# Mutating a minibinder against a Rhodobacterales nuclease domain-containing protein

The target is a nuclease domain-containing protein from Rhodobacterales, possibly a single domain of it: MSYYNPHLMTKVVSSHIMKAANGKPCTLRIASFYPGHTCSSDDTTVGCHLSAGGKGTSTKETVLAVSFGCKACHDILDGRDWKRTEYIKEKYPMAFMERVLSSLIETQAMLVDDGLIVVPGAKILRSY

The starting design is a 64-residue minibinder: MSEESKPSFKRFDKLVKKAEEAVEILVKNDPDAQDAAEELKEFIKSMKEEGEKFKKKVEKKRRS

Folding the sequences together gives this model.
Amino acid sequence: MSYYNPHLMTKVVSSHIMKAANGKPCTLRIASFYPGHTCSSDDTTVGCHLSAGGKGTSTKETVLAVSFGCKACHDILDGRDWKRTEYIKEKYPMAFMERVLSSLIETQAMLVDDGLIVVPGAKILRSY
Amino acid sequence: MSEESKPSFKRFDKLVKKAEEAVEILVKNDPDAQDAAEELKEFIKSMKEEGEKFKKKVEKKRRS
């Protein structure tokens, strides 16, 4: 038992997680909260780090707090699109928080489906 | 507008609970993922705290 290769039991690899976003549909889907705005095309989808207080750095490669965000949603999440970010957080603060949490859960399910997260009983986690 | 924007705290609480359960399963079954799971715990905790602040704001408004 102690001779088990932990890399075989642990499939969480940050570089693969961020690359898993390529071509995926946006799970973040926060852009549509702003009137007349919408998600960018799926080919813009990247791994988006979800940070508790902006403490995340660009070098965090082993993170599970990720969502798959298109360019429009990623810019809103990170506050680069400050006008839409402020609007959404002011008008729909609870719905925004719910959408971000939903995106985390949806993204985790996709990572499990891709085999990038392997949890004993993963079928139970997904089958609920 | 308060009727349409009347928050469903139950949905938010359910989402927080689901996220917390996913972290617990991951940490329990893969101790080598603990650093990544810690970041996820911190994110979920911050979202829970933001939600609680919003709930208190709504509760204060109702009493006033």

The binder lays two helices across a largely hydrophobic site. From helix 1, F9, F12 and L15 cover a helical stretch of the target bearing M94, M97, E98 and L101. From helix 2, A36, L40 and F43 reach target loop residues L50, T62, L64 and A65, along with the target's helical V100 and L104.

Every structure and effect on binding described here comes from computation, not experiment. Each variant is built on and compared with the best design so far, called the working design. Mutations are always in the binder.

## 1. D30E+F43V

In our computational screen, D30E+F43V is predicted to weaken binding. Loop residue D30 hydrogen-bonds to target T10, whereas E30 only grazes target V118. On helix 2, V43 keeps target L50 and gains A65 but loses V100 and L104. Valine may underfill this hydrophobic patch, although either mutation could be responsible.

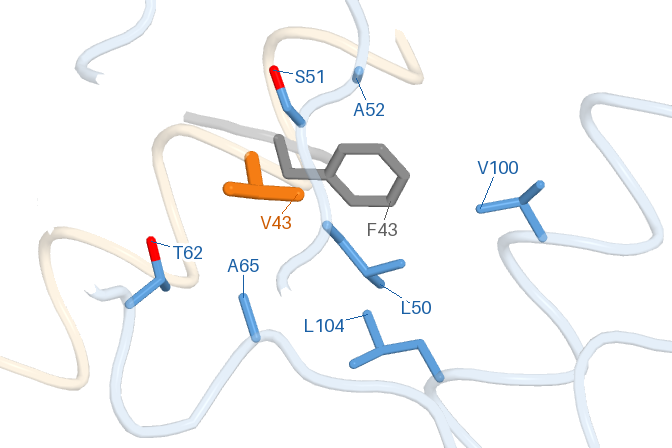
F43V near target L50, A65, V100 and L104, with the old side chain gray, the new one orange and target residues blue. Dashes in these pictures mark polar contacts in a single prediction; the text counts only contacts that most of the models share.

## 2. F12A+K18R+A36S+L40F

In the F12A+K18R+A36S+L40F variant, predicted binding is far weaker than in the working design. The binder cannot be placed reliably, so its new contacts are unknown. F12A removes a ring that touches target M94, M97, E98 and L101, and L40F may crowd target L64, A65 and L104. Neither is tested alone.

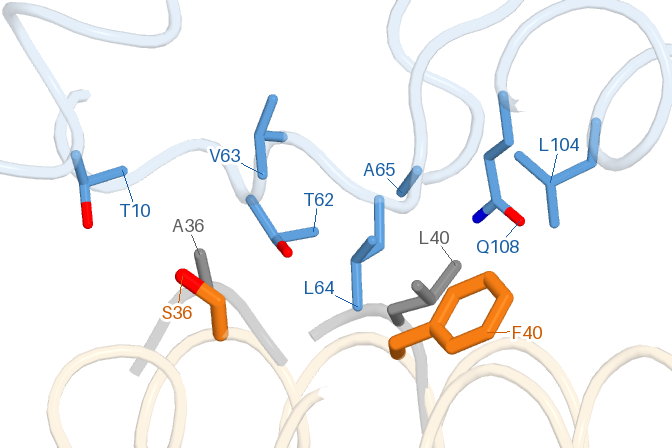
L40F and A36S beside target T62, L64, A65 and L104.

## 3. S8A

As far as predicted binding goes, S8A is strongly detrimental. This helix 1 position is peripheral: serine brushes target E98, and alanine brushes both E98 and M94. Elsewhere, binder V16 gains target L101 as M47 loses it, and I25 leaves target V119. These small shifts do not explain so large a drop.

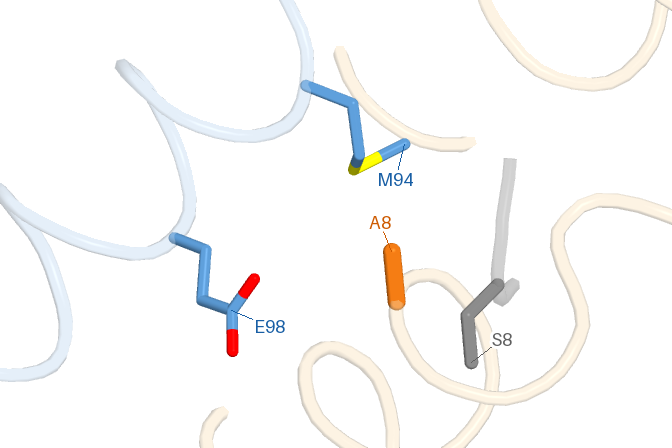
S8A beside target M94 and E98.

## 4. S46G

It seems from the model that the S46G variant binds about as strongly as the working design, which is retained. S46, on helix 2, rests against target A52, which glycine hardly reaches. Binder M47 picks up that contact, perhaps compensating. Binder R11 gains a hydrogen bond to target S102 but also nears the like-charged target R99.

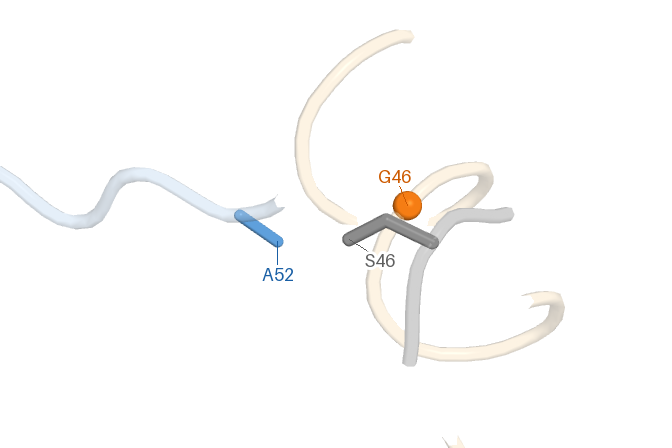
S46G next to target A52.

## 5. F9Q+L15M+I25M+A37L

Should F9Q+L15M+I25M+A37L be adopted, the target is expected to be held more weakly. Q9 still meets target M94, M15 adds target S102, and L37 settles against target L64, while M25 nearly loses target V119. Polar glutamine may be a poorer partner for methionine than phenylalanine is, but the contacts single out no cause.

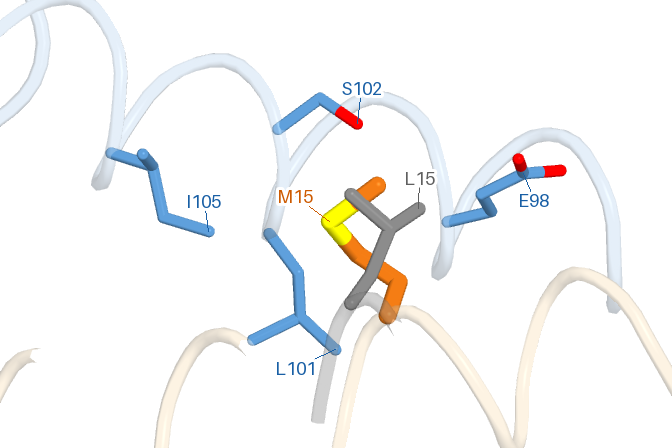
L15M among target E98, L101, S102 and I105.

## 6. L15N+F43Y

Our screen finds that L15N+F43Y greatly weakens predicted binding. No dependable bound arrangement emerges. In the working design, L15 lies against target E98 and L101, and F43 against target L50, V100 and L104. Both mutations bring polar groups to mostly nonpolar surroundings, where burial without a hydrogen-bond partner would probably be costly.

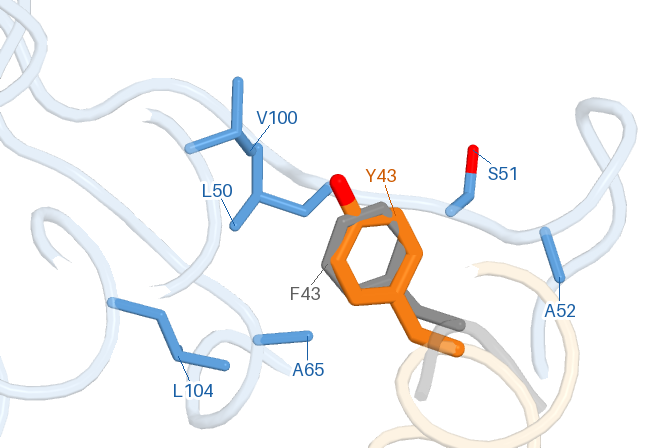
F43Y with target L50, V100 and L104.

## 7. I25S+E39L

In the I25S+E39L variant, the modelled association is far weaker than in the working design. The binder's placement is uncertain. Serine removes the helix 1 bulk that meets target V119. On helix 2, leucine can neither reproduce the hydrogen bond from E39 to target H49 nor complement the charge of target K60. Either loss could matter.

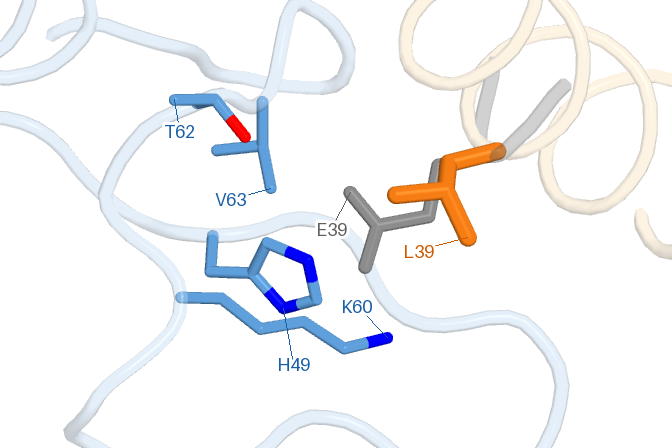
E39L, with the variant laid onto the earlier design's pose, near target H49 and K60.

## 8. D32Q+F43H

For binding the target, D32Q+F43H is predicted to be highly detrimental. The model gives no trustworthy complex. Loop residue D32 only skims target T10, so suspicion falls more on histidine, a smaller, more polar ring, replacing F43 against target L50, V100 and L104. That remains an inference.

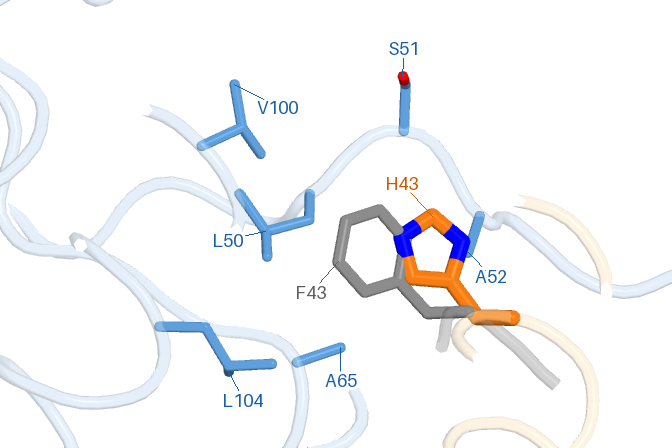
F43H with target L50, V100 and L104.

## 9. N29V+A36S+E50L+G51F

The N29V+A36S+E50L+G51F variant appears, by computation, to bind less strongly than the working design. Yet V29 sits more firmly on target V119 and P120, S36 adds a hydrogen bond to the backbone of target T62, and F51 reaches target M94. Binder M47 does lose target L101, but the contacts leave the outcome unexplained. Added contacts need not improve a design.

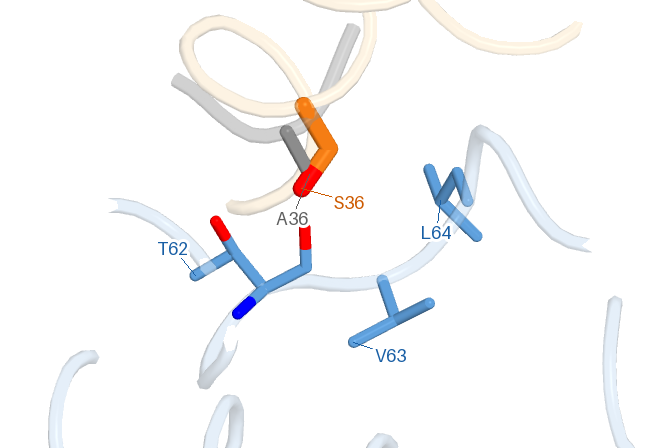
A36S beside target T62, V63 and L64.

## 10. K10R+D30N

With K10R+D30N adopted, the target is predicted to be held more tightly, and this becomes the working design. Binder position 10 makes no lasting contact before or after. N30 gives up the hydrogen bond to target T10 and just brushes target V118, while I25 loses target V119. Removing the loop aspartate's charge might help, but the contacts do not account for the gain.

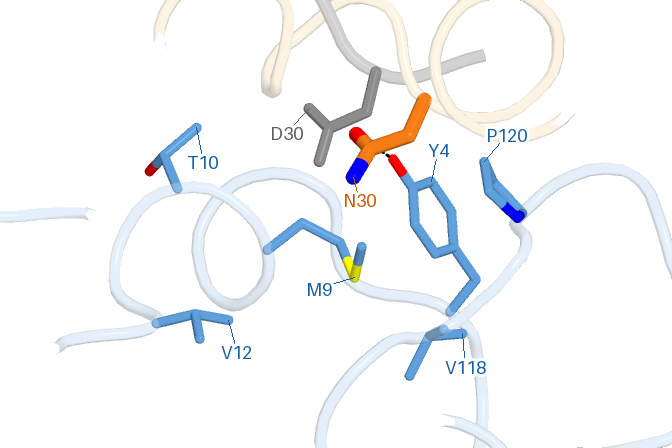
D30N near target T10, V118 and P120.

## 11. L26I

In our computational screen, L26I is predicted to strengthen binding, and it is carried forward. On helix 1, leucine only grazes target L64 and I117, whereas isoleucine nestles against I117. Binder I25 regains target V119, and N30 closes on target V118. The two side chains are isomers, so the gain likely reflects a better shape for this nonpolar target loop.

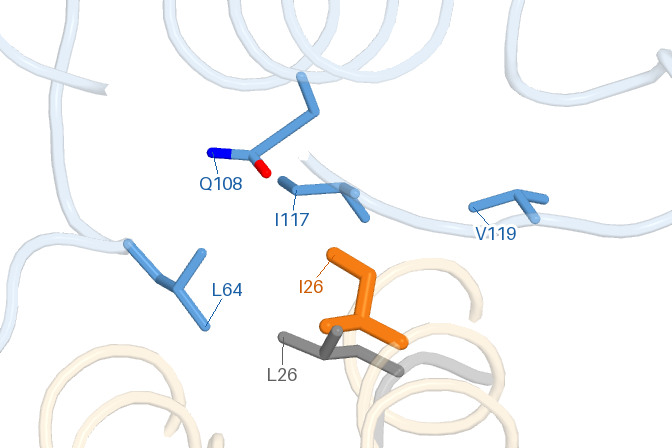
L26I among target L64, Q108, I117 and V119.

## 12. S5L+E21K+A22I+A33L

In the S5L+E21K+A22I+A33L variant, predicted binding is stronger than in the working design, so all four mutations are kept. Helix 1 positions 21 and 22 previously had no stable contact. Now K21 meets target I124, and I22 meets target I105, I124 and L125. Nearby, binder K18 gains packing and a hydrogen bond to the backbone of target I124.

In the loop, L33 reaches target V13. L5 stays out of contact, and I26 loses its hold on target I117. Covering more hydrophobic surface plausibly explains the gain, though no single mutation can be credited.

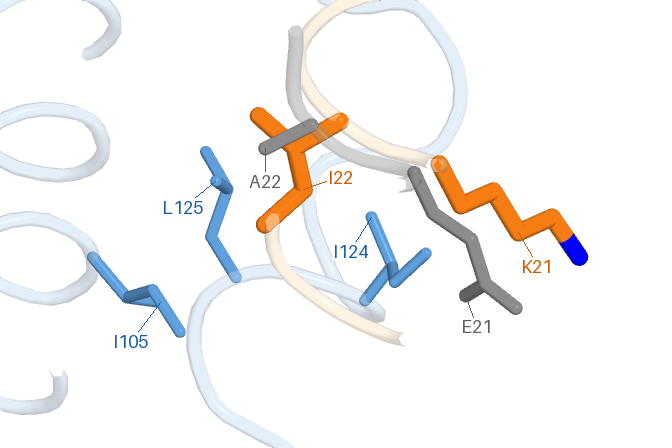
A22I and E21K beside target I105, I124 and L125.

## 13. L15W+L33K+L40I+F43Y

As far as modelled binding goes, L15W+L33K+L40I+F43Y is detrimental. W15 loses target L101, and both I40 and Y43 lose target L104. K33 trades target V13 for new neighbors and a hydrogen bond to the backbone of target L116. Poorer packing on the target's central leucines may outweigh such additions.

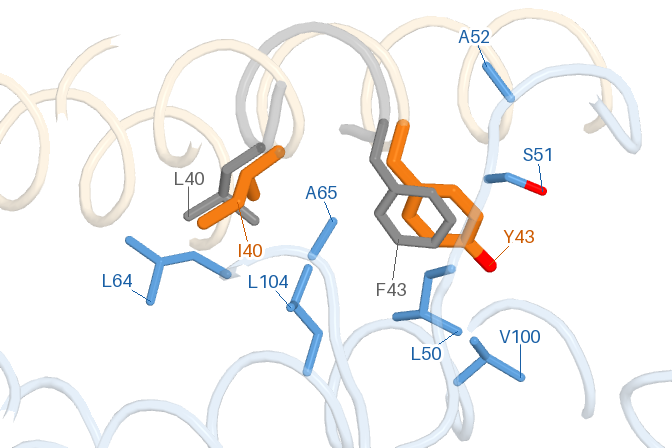
F43Y and L40I with target L50, L64, A65, V100 and L104.

## 14. K14R

It seems that the K14R variant matches the working design in predicted binding, and it is not kept. Neither side chain at this helix 1 position contacts the target consistently, and the positive charge is preserved.

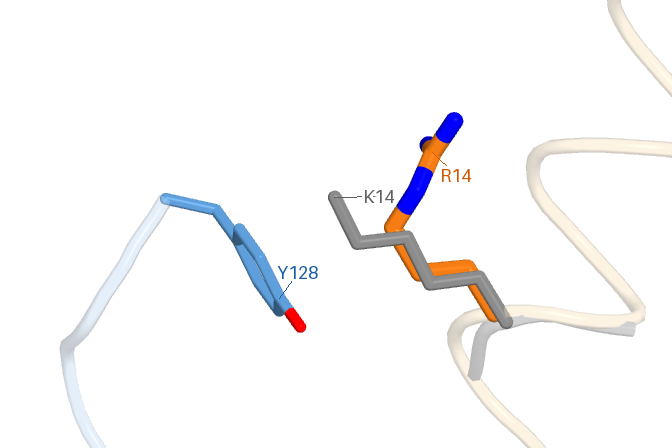
K14R shown with target Y128.

## 15. S46G

Should S46G be adopted in the present working design, the target is expected to be held about equally tightly. As in variant 4, contact with target A52 fades, suggesting that it contributes little. Serine stays.

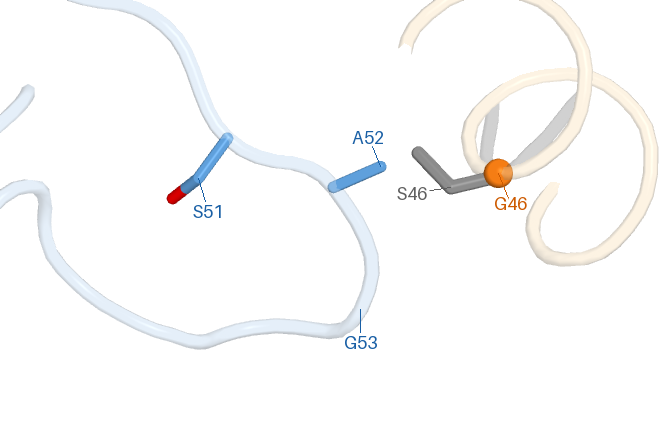
S46G beside target S51, A52 and G53.

## 16. I22P+I26P

In our screen, I22P+I26P is predicted to weaken binding sharply. Neither proline keeps a stable contact, so position 22 loses target I105, I124 and L125. The binder shifts, and its K18 and K21 release target I124. Proline lacks the backbone amide hydrogen that a helix relies on, so the pair probably distorts helix 1.

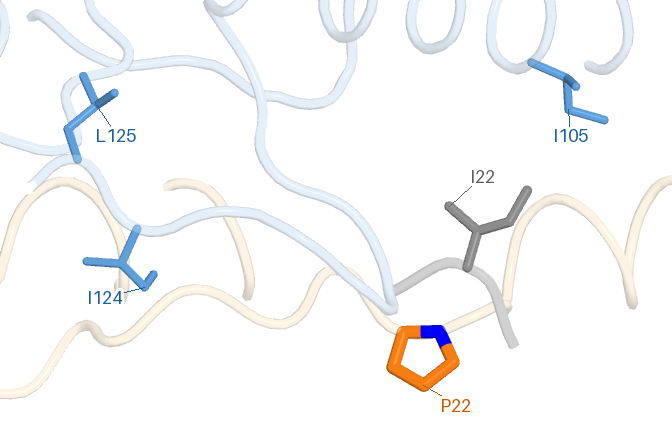
I22P with target I105, I124 and L125.

## 17. S8A+S46G

In the S8A+S46G variant, computed binding is about as strong as in the working design, which is unchanged. A8 brushes target M94 and E98 just as serine does, and G46 again eases off target A52. The large penalty of variant 3 does not recur, so the effect of S8A apparently depends on the surrounding sequence.

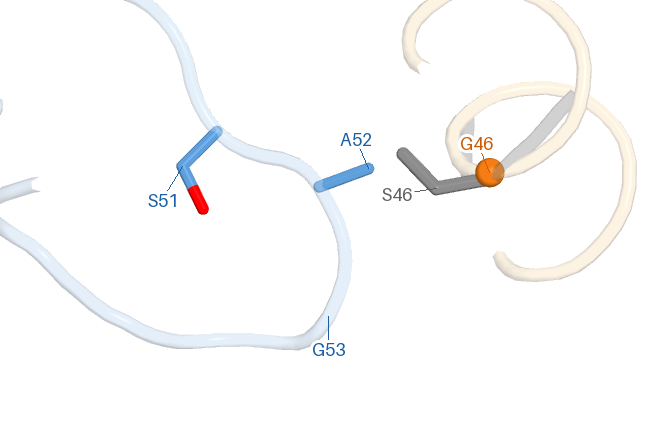
S46G near target S51, A52 and G53.

## 18. I25L

For predicted binding, I25L is roughly neutral and is not kept. Leucine rests on target V119 as isoleucine does. Binder I26 regains target I117 while I22 loses target I124, possibly an even trade.

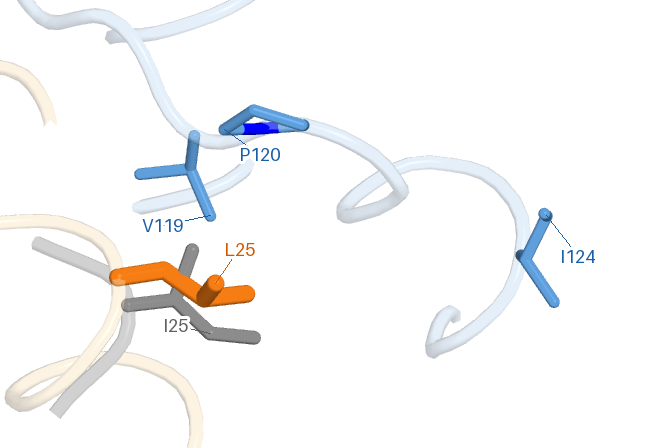
I25L beside target V119, P120 and I124.

## What the target wants from a binder

The best design is variant 12, which carries S5L+K10R+E21K+A22I+L26I+D30N+A33L and is predicted to bind far better than the start, with a confidently modelled interface: MSEELKPSFRRFDKLVKKAEKIVEIIVKNNPDLQDAAEELKEFIKSMKEEGEKFKKKVEKKRRS

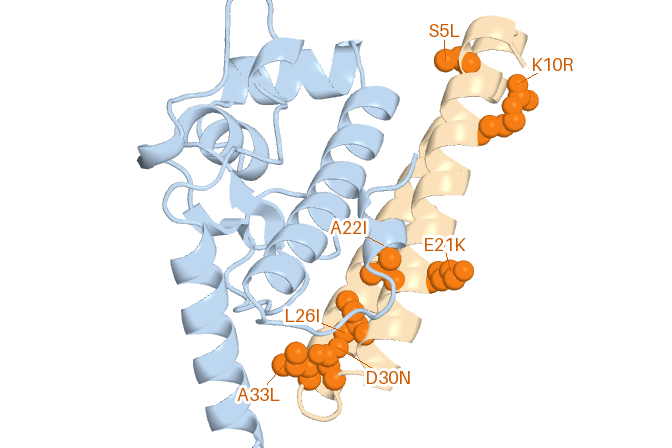
The final complex, with the target pale blue, the binder pale orange and side chains that differ from the start as orange spheres.

The predictions favor a hydrophobic center. Binder F9, F12 and F54 surround target M94, while L15 and V16 cover target L101, and M47 meets target M97 and V100. L40 and F43 bridge target L104 and the neighboring loops.

They also favor extending that surface, with isoleucine at binder positions 22 and 26, isoleucine or leucine at 25, and leucine at 33. Of the retained mutations, only L26I shows its benefit in isolation. At the edges, binder K18 hydrogen-bonds to the target backbone at I124 and S127, N30 does so at V118, and R11 forms a salt bridge with target E98. Positions 14 and 46 tolerate the changes tried.

The predictions disfavor prolines in helix 1, along with variants that put smaller or more polar side chains in place of binder F12, L15 or F43, although those substitutions always come with other mutations.